# Editing a nanobody against RepC

The target is replication initiation protein RepC from Erythrobacter donghaensis.

Target sequence, possibly a single domain: MTRKEAHLLFTSGREFIPATDDHQDWIIAACDIGKKLNINPRLMAKGFETLGIEQMLWGLHIVQWRVTEGMIDKNAGAYFNGMLRKAQTNELDLDRTIWGIRTEMGLRN

Starting nanobody, numbered sequentially along the chain: QVQLQESGGGLVQAGGSLRLSCAASERTSSFKAMGWFRQGPGKEREFAAAISLSRGSTYYADSVKGRFTISRDNDKNTVYLQMNSLKPDDTAVYYCAALVLRSPVFVYAPQYYDYWGQGTQVTVSS

Folding the sequences together gives this model.
């Protein structure tokens, strides 16, 4: 997932796409999403440790998008925690999730 | 309530140096890091430097690395930012901030800092 691809895909979250590929900007963008969604800071720290910076950012964009689209009842922390549990058991596949979002938006790879 | 007070800002020519200070109104063990953020005209506040108060580890934005040095006094209630080789792009209001969460990634994230100073203006003329 590139910043350009994210810009096309996460139309409701474009303000959270980092301006550069610098990891500091990616951390800040991820933290902006976490604050917007009221995700507990301890869970945010666990997320960075579990996913690393890149998957943390795109995972949070998925959560933000699903909340905005009304697909979850704004329990963003619980949804994100479920995502982390899948990552810890090697069951998380963000590429498959992103492909599914593209299909929902009428975008095909 | 702990308050942060910046000092040492001013006007300086390009290539010059300034030393900023930030004093906490009282000693507190709750601070895990202290840092400096800056906001240039028409720009968003950005990370400049931070120091861990327990380990002394230092963190810098790439734009200031090699020119700025963050340090602390032995009682850990004052931090300093030595700014050398200043450029016009360094012109900004510089804010001191304190972080109570222990995490290396959160030092970069202004939204997790709970304590902020009022800011001190640094202006670098060409």
């Amino acid at each position: 997932m590139t910043r350009k691809e994210a810009h096309l895909l996460f139309t409701s979250g474009r303000e959270f796409i980092p301006a550069t590929d610098d990891h500091q900007d990616w951390i800040i963008a991820a933290c902006d999403i976490g604050k917007k969604l009221n995700i507990n800071p301890r869970l945010m720290a666990k997320g960075f440790e579990t996913l690393g910076i890149e998957q943390m950012l795109w995972g949070l964009h998925i959560v933000q998008w699903r909340v905005t689209e009304g697909m979850i009842d704004k329990n963003a922390g619980a949804y994100f925690n479920g995502m982390l549990r899948k990552a810890q058991t090697n069951e998380l596949d963000l590429d498959r999730t992103i492909w599914g979002i593209r299909t929902e938006m009428g975008l095909r790879n | 309530q702990v308050q942060l007070q910046e000092s040492g800002g001013g006007l300086v020519q390009a290539g010059g140096s300034l030393r900023l200070s930030c004093a906490a109104s009282e000693r507190t063990s709750s601070f895990k890091a202290m840092g400096w953020f800056r906001q240039g005209p028409g720009k968003e506040r950005e990370f400049a430097a931070a120091i861990s108060l327990s380990r002394g580890s230092t963190y810098y934005a790439d734009s200031v690395k090699g020119r700025f040095t963050i340090s602390r006094d032995n009682d850990k209630n004052t931090v300093y930012l030595q700014m050398n080789s200043l450029k016009p792009d360094d012109t900004a209001v510089y804010y001191c901030a304190a972080l109570v969460l222990r995490s290396p990634v959160f030092v970069y994230a202004p939204q997790y800092y709970d304590y902020w100073g009022q800011g001190t203006q640094v202006t670098v003329s060409s």

All structures and outcomes here come from comparing computer predictions of the complex, not from measurements.

## Trial 1

Problem: With the starting nanobody as the baseline, what follows from changing tyrosine 112 to histidine in its CDR3 loop?

Solution: The variant is a far poorer predicted binder. Tyr112 rests against the target's Cys31, Lys35 and Pro41, whereas the histidine variant cannot be placed reliably. In this loop, the smaller, more polar ring may supply too little packing.

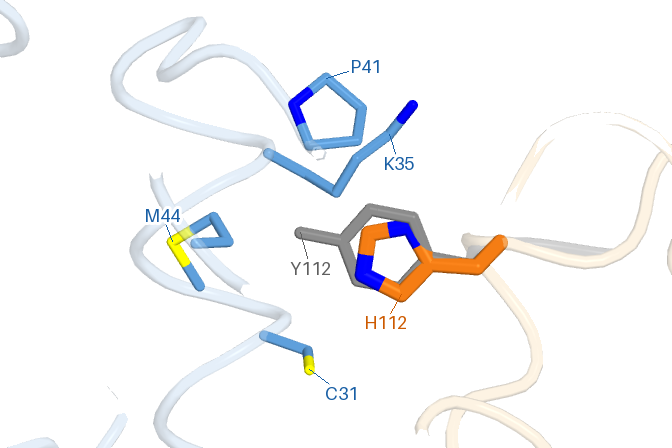
Tyrosine 112 to histidine near Cys31, Lys35 and Pro41, with the old side chain gray, the new orange and target residues blue. Here and below, any dashes link polar atoms that lie close in one sampled model; the text goes by what most predictions agree on, which may be fewer bonds.

## Trial 2

Problem: What happens when CDR3 takes two edits, tyrosine 108 to tryptophan and tyrosine 112 to phenylalanine?

Solution: The pair ranks far worse. Tyr108 originally touches target Gln24 and Ile27, but no dependable complex now emerges. Keeping both positions aromatic is not enough, and either added bulk or a missing hydroxyl could be responsible.

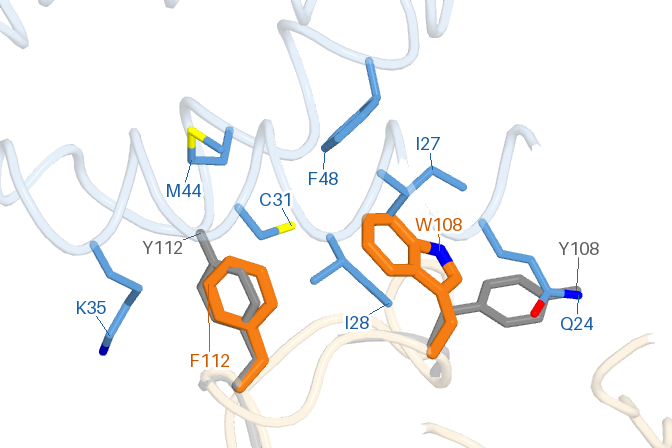
Tyrosine 108 to tryptophan and tyrosine 112 to phenylalanine, near target Gln24, Ile27, Cys31 and Lys35.

## Trial 3

Problem: How does changing CDR3 valine 105 to proline fare?

Solution: By the model, binding becomes much less likely. Valine meets the target's hydrophobic Ile27 and Phe48, while proline leaves the docking uncertain, perhaps because its ring constrains the loop's backbone.

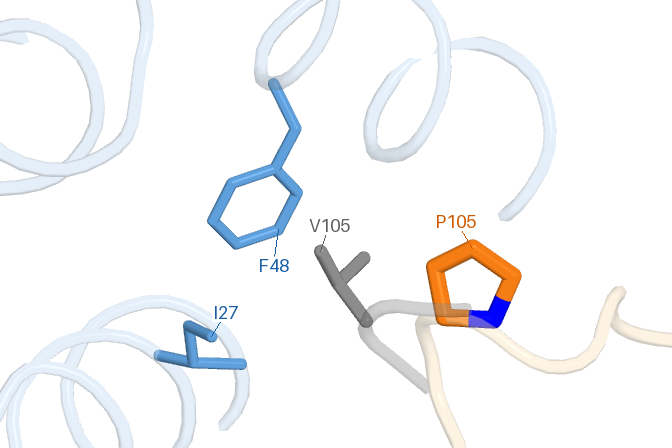
Valine 105 to proline, beside target Ile27 and Phe48.

## Trial 4

Problem: What does changing CDR3 leucine 101 to tyrosine do?

Solution: It gives a better predicted binder, which becomes the baseline. Both side chains contact target Pro41, and the binder's Phe106 now reaches that proline too. Aromatic faces often stack well on proline rings, which may explain the gain.

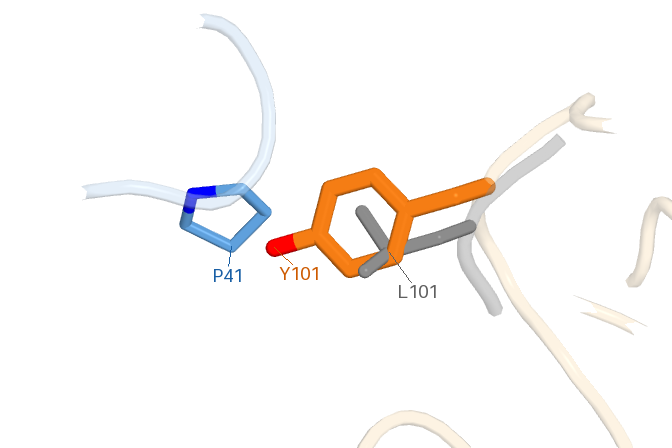
Leucine 101 to tyrosine, beside target Pro41.

## Trial 5

Problem: What is the effect of trimming the binder's valine 105 to alanine?

Solution: The edit is predicted to destabilize the complex greatly. Valine's contacts with target Ile27 and Phe48 give way to an unresolved binding mode. This version of the loop may depend on the two carbons that alanine lacks.

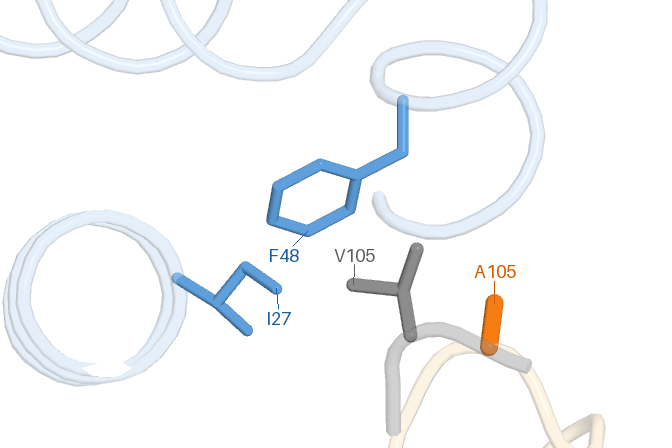
Valine 105 to alanine, beside target Ile27 and Phe48.

## Trial 6

Problem: How does the nanobody respond to changing tyrosine 101 to histidine?

Solution: It ranks far worse, with no convincing placement. Histidine's smaller, more polar ring probably covers target Pro41 less well than tyrosine's does.

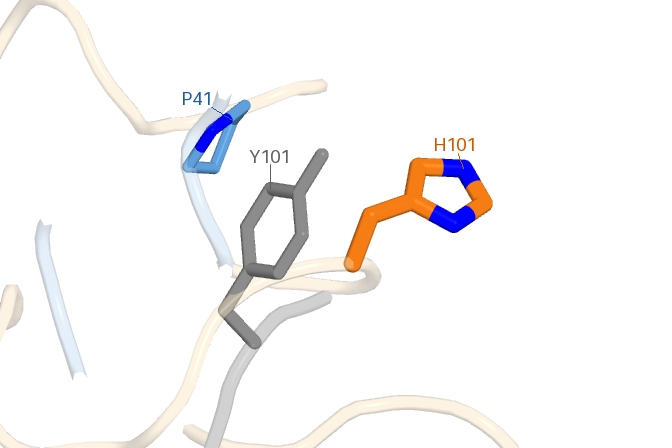
Tyrosine 101 to histidine, beside target Pro41.

## Trial 7

Problem: What about changing the binder's tyrosine 101 to arginine?

Solution: Predicted binding is much poorer, and the model cannot settle on an arrangement. Leucine and tyrosine both sit against target Pro41, suggesting that it prefers a nonpolar surface to a flexible, charged partner.

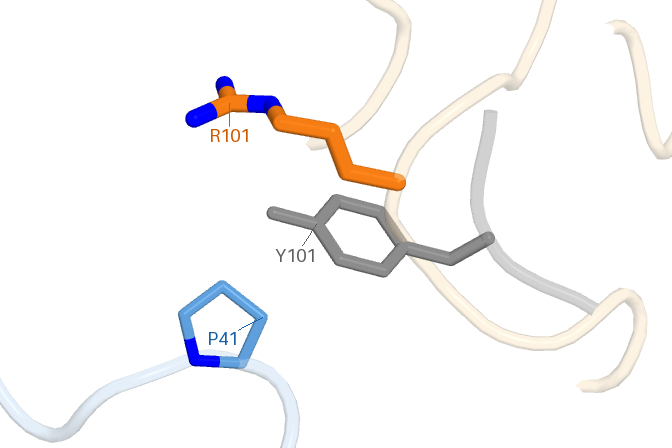
Tyrosine 101 to arginine, beside target Pro41.

## Trial 8

Problem: What comes of shortening CDR3 glutamine 111 to asparagine?

Solution: The edit is predicted to stabilize the complex and joins the baseline. Glutamine hydrogen-bonds to target Asp32 and the Ile28 backbone while touching Cys31 and Lys35. Asparagine keeps only the Asp32 bond and the Lys35 contact. The shorter amide may be easier to hold in place, though the contacts alone do not explain the gain.

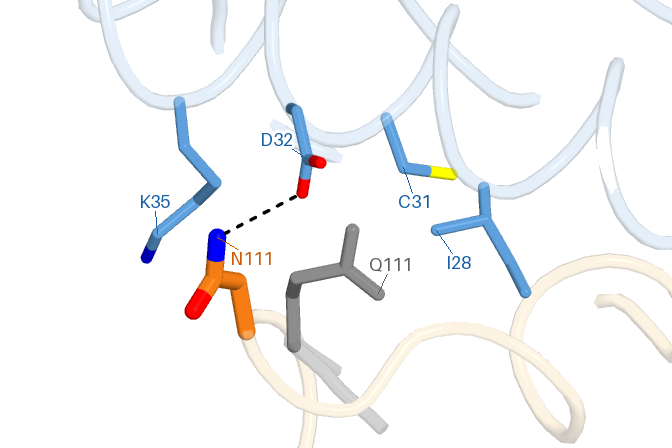
Glutamine 111 to asparagine, near target Ile28, Cys31, Asp32 and Lys35.

## Trial 9

Problem: How does the binder fare on changing tyrosine 108 to leucine and asparagine 111 to glycine?

Solution: It ranks worse. Leucine preserves the contacts with target Gln24, Ile27 and Ile28. Glycine makes a backbone hydrogen bond to target Lys35, but the Asp32 bond disappears, and binder Phe106 loses touch with target Phe48. These losses or a looser loop may matter, although neither edit is isolated.

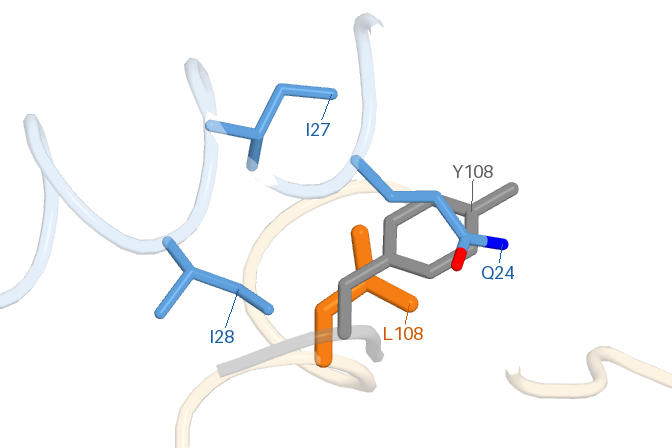
Tyrosine 108 to leucine, near target Gln24, Ile27 and Ile28.

## Trial 10

Problem: What results from returning binder tyrosine 101 to leucine while changing tyrosine 112 to histidine?

Solution: This design is far less likely to bind, by the model, and its position is uncertain. Both tyrosines touch target Pro41 in the baseline. Each also outranked its replacement in an earlier comparison, so both edits plausibly contribute.

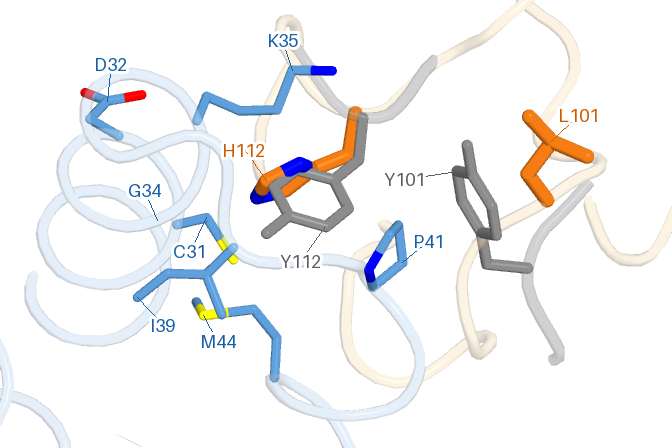
Tyrosine 101 to leucine and tyrosine 112 to histidine, near target Cys31, Lys35 and Pro41.

## Trial 11

Problem: What if CDR3 combines arginine 102 to glutamate with valine 105 to alanine?

Solution: The combination is a better predicted binder and becomes the baseline. Position 102 makes no lasting target contact before or after. Alanine keeps target Phe48 but loses Ile27, while binder Tyr101 gains target Arg42. Alanine ranked far worse in trial 5, so context seems decisive: Glu102, the intervening Asn111 or both may help accommodate it.

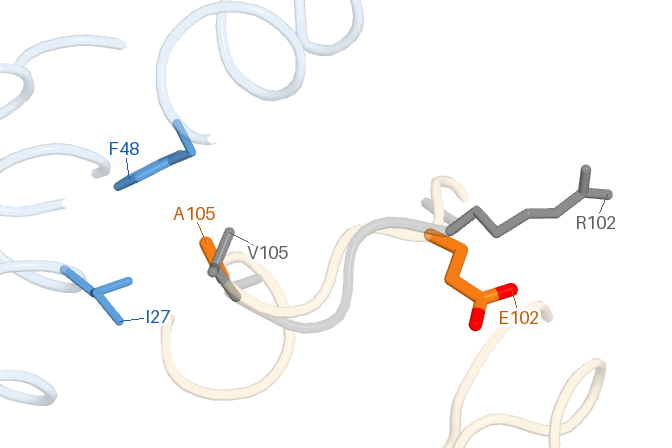
Arginine 102 to glutamate and valine 105 to alanine, with target Ile27 and Phe48.

## Trial 12

Problem: How do tyrosine 101 to arginine and alanine 109 to glutamate, both in CDR3, perform together?

Solution: They are predicted to destabilize the complex severely, leaving no trustworthy structure. In the baseline, Tyr101 covers target Pro41 and Arg42, and Ala109 lies against target Cys31. Arginine may repel Arg42, and glutamate may be too large or polar for its site.

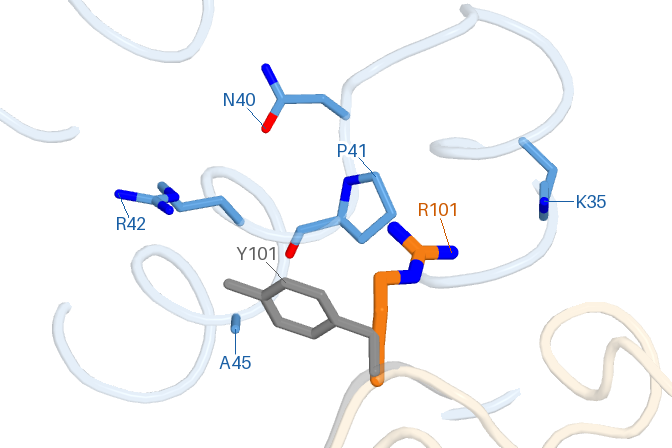
Tyrosine 101 to arginine, near target Pro41, Arg42 and Ala45.

## Trial 13

Problem: Where does the nanobody rank after changing alanine 109 to tryptophan and tyrosine 112 to histidine?

Solution: It ranks far worse and lacks a reliable orientation. Both original residues touch target Cys31, and Tyr112 also meets target Lys35. Tryptophan could crowd this patch, but its effect cannot be separated from histidine's.

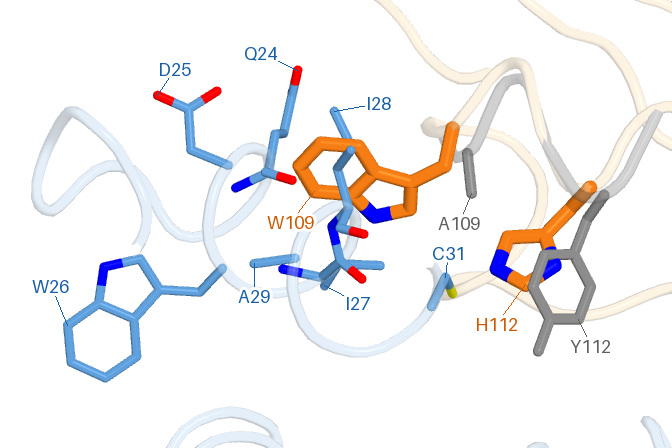
Alanine 109 to tryptophan and tyrosine 112 to histidine, with target Ile27, Ile28 and Cys31.

## Trial 14

Problem: What follows from changing binder tyrosine 101 to arginine and alanine 109 to phenylalanine?

Solution: A much poorer predicted binder results, with no clear fit to replace the packing against target Pro41, Arg42 and Cys31. Arginine alone was damaging in trial 7, so this says little about phenylalanine.

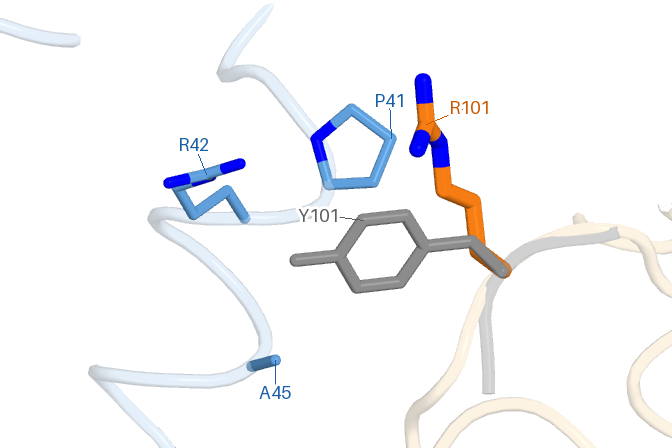
Tyrosine 101 to arginine, beside target Pro41, Arg42 and Ala45.

## Trial 15

Problem: What happens on changing CDR3 phenylalanine 106 to leucine and tyrosine 112 to histidine?

Solution: By the model, binding becomes more likely, and both edits enter the baseline. Leucine retains target Ala45 and Phe48 but gives up Cys31, Pro41 and Met44. Histidine keeps target Cys31 and Lys35 and adds Pro41. Binder Ala105 regains target Ile27, and binder Asn111 adds a backbone hydrogen bond to target Lys35. Two smaller side chains may let the loop settle in a way that earlier His112 variants could not.

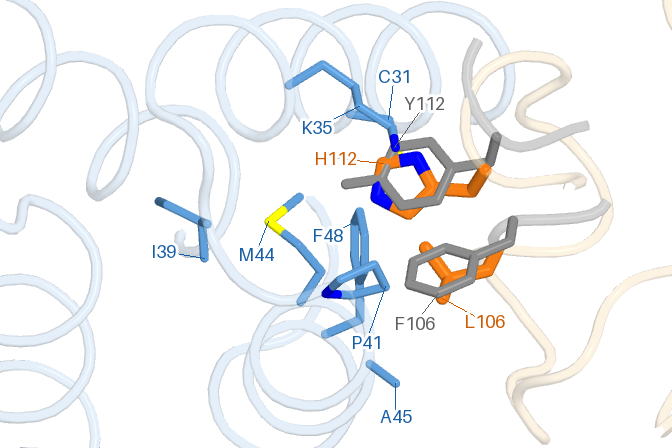
Phenylalanine 106 to leucine and tyrosine 112 to histidine, near target Cys31, Lys35, Pro41, Ala45 and Phe48.

## Trial 16

Problem: What is the effect of changing binder alanine 105 to methionine and leucine 106 to phenylalanine?

Solution: The variant ranks far worse. Methionine adds target Ile53 to Ile27 and Phe48, and phenylalanine recovers target Cys31, Pro41 and Met44. These broader contacts do not explain the decline, though the combined bulk might strain the loop.

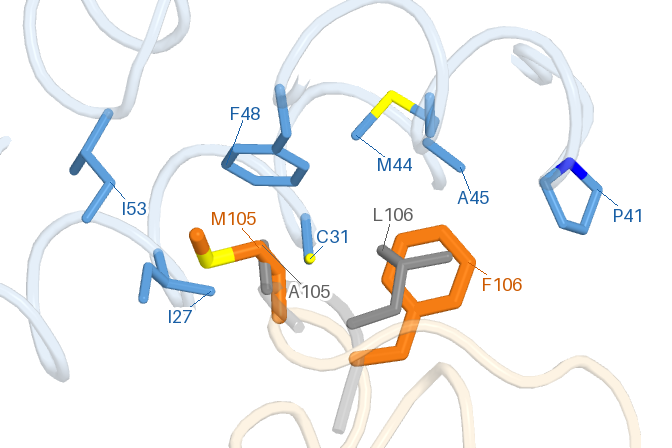
Alanine 105 to methionine and leucine 106 to phenylalanine, near target Ile27, Met44, Phe48 and Ile53.

## What the predictions favor

The best design comes from trial 15 and ranks far better than the start. It carries Tyr101, Glu102, Ala105, Leu106, Asn111 and His112, and its interface is confidently predicted.

Final sequence: QVQLQESGGGLVQAGGSLRLSCAASERTSSFKAMGWFRQGPGKEREFAAAISLSRGSTYYADSVKGRFTISRDNDKNTVYLQMNSLKPDDTAVYYCAALVYESPALVYAPNHYDYWGQGTQVTVSS

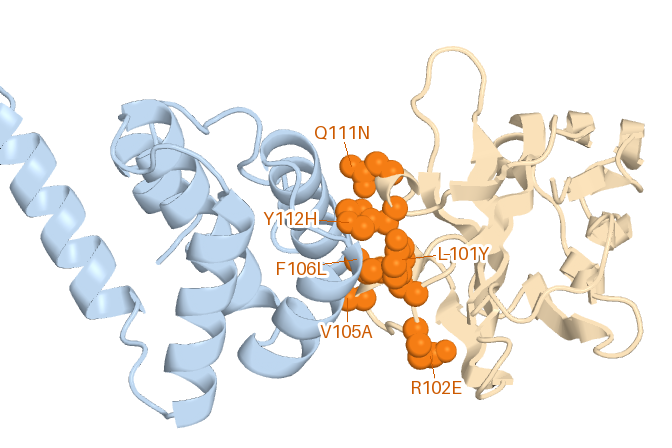
The final complex, with the target pale blue, the binder pale orange and side chains that differ from the start as orange spheres.

The predictions favor a CDR3 that fits compactly against the target's helices. Tyrosine is preferred at binder position 101, over target Pro41. The modest hydrophobic side chains of Ala105 and Leu106 cover target Ile27, Ala45 and Phe48, while Tyr108 meets target Gln24 and Ile27. Small Ala109 and the ring of His112 adjoin target Cys31, and the short amide of Asn111 hydrogen-bonds to target Asp32.

Some preferences are conditional: Ala105 ranks well only in designs with Glu102 and Asn111, and His112 only alongside Leu106. The predictions argue against histidine or arginine at 101 and proline at 105. Less certainly, because the edits came in pairs, they also disfavor large residues at 109, glycine at 111 and extra bulk across 105 and 106, even where that bulk adds contacts.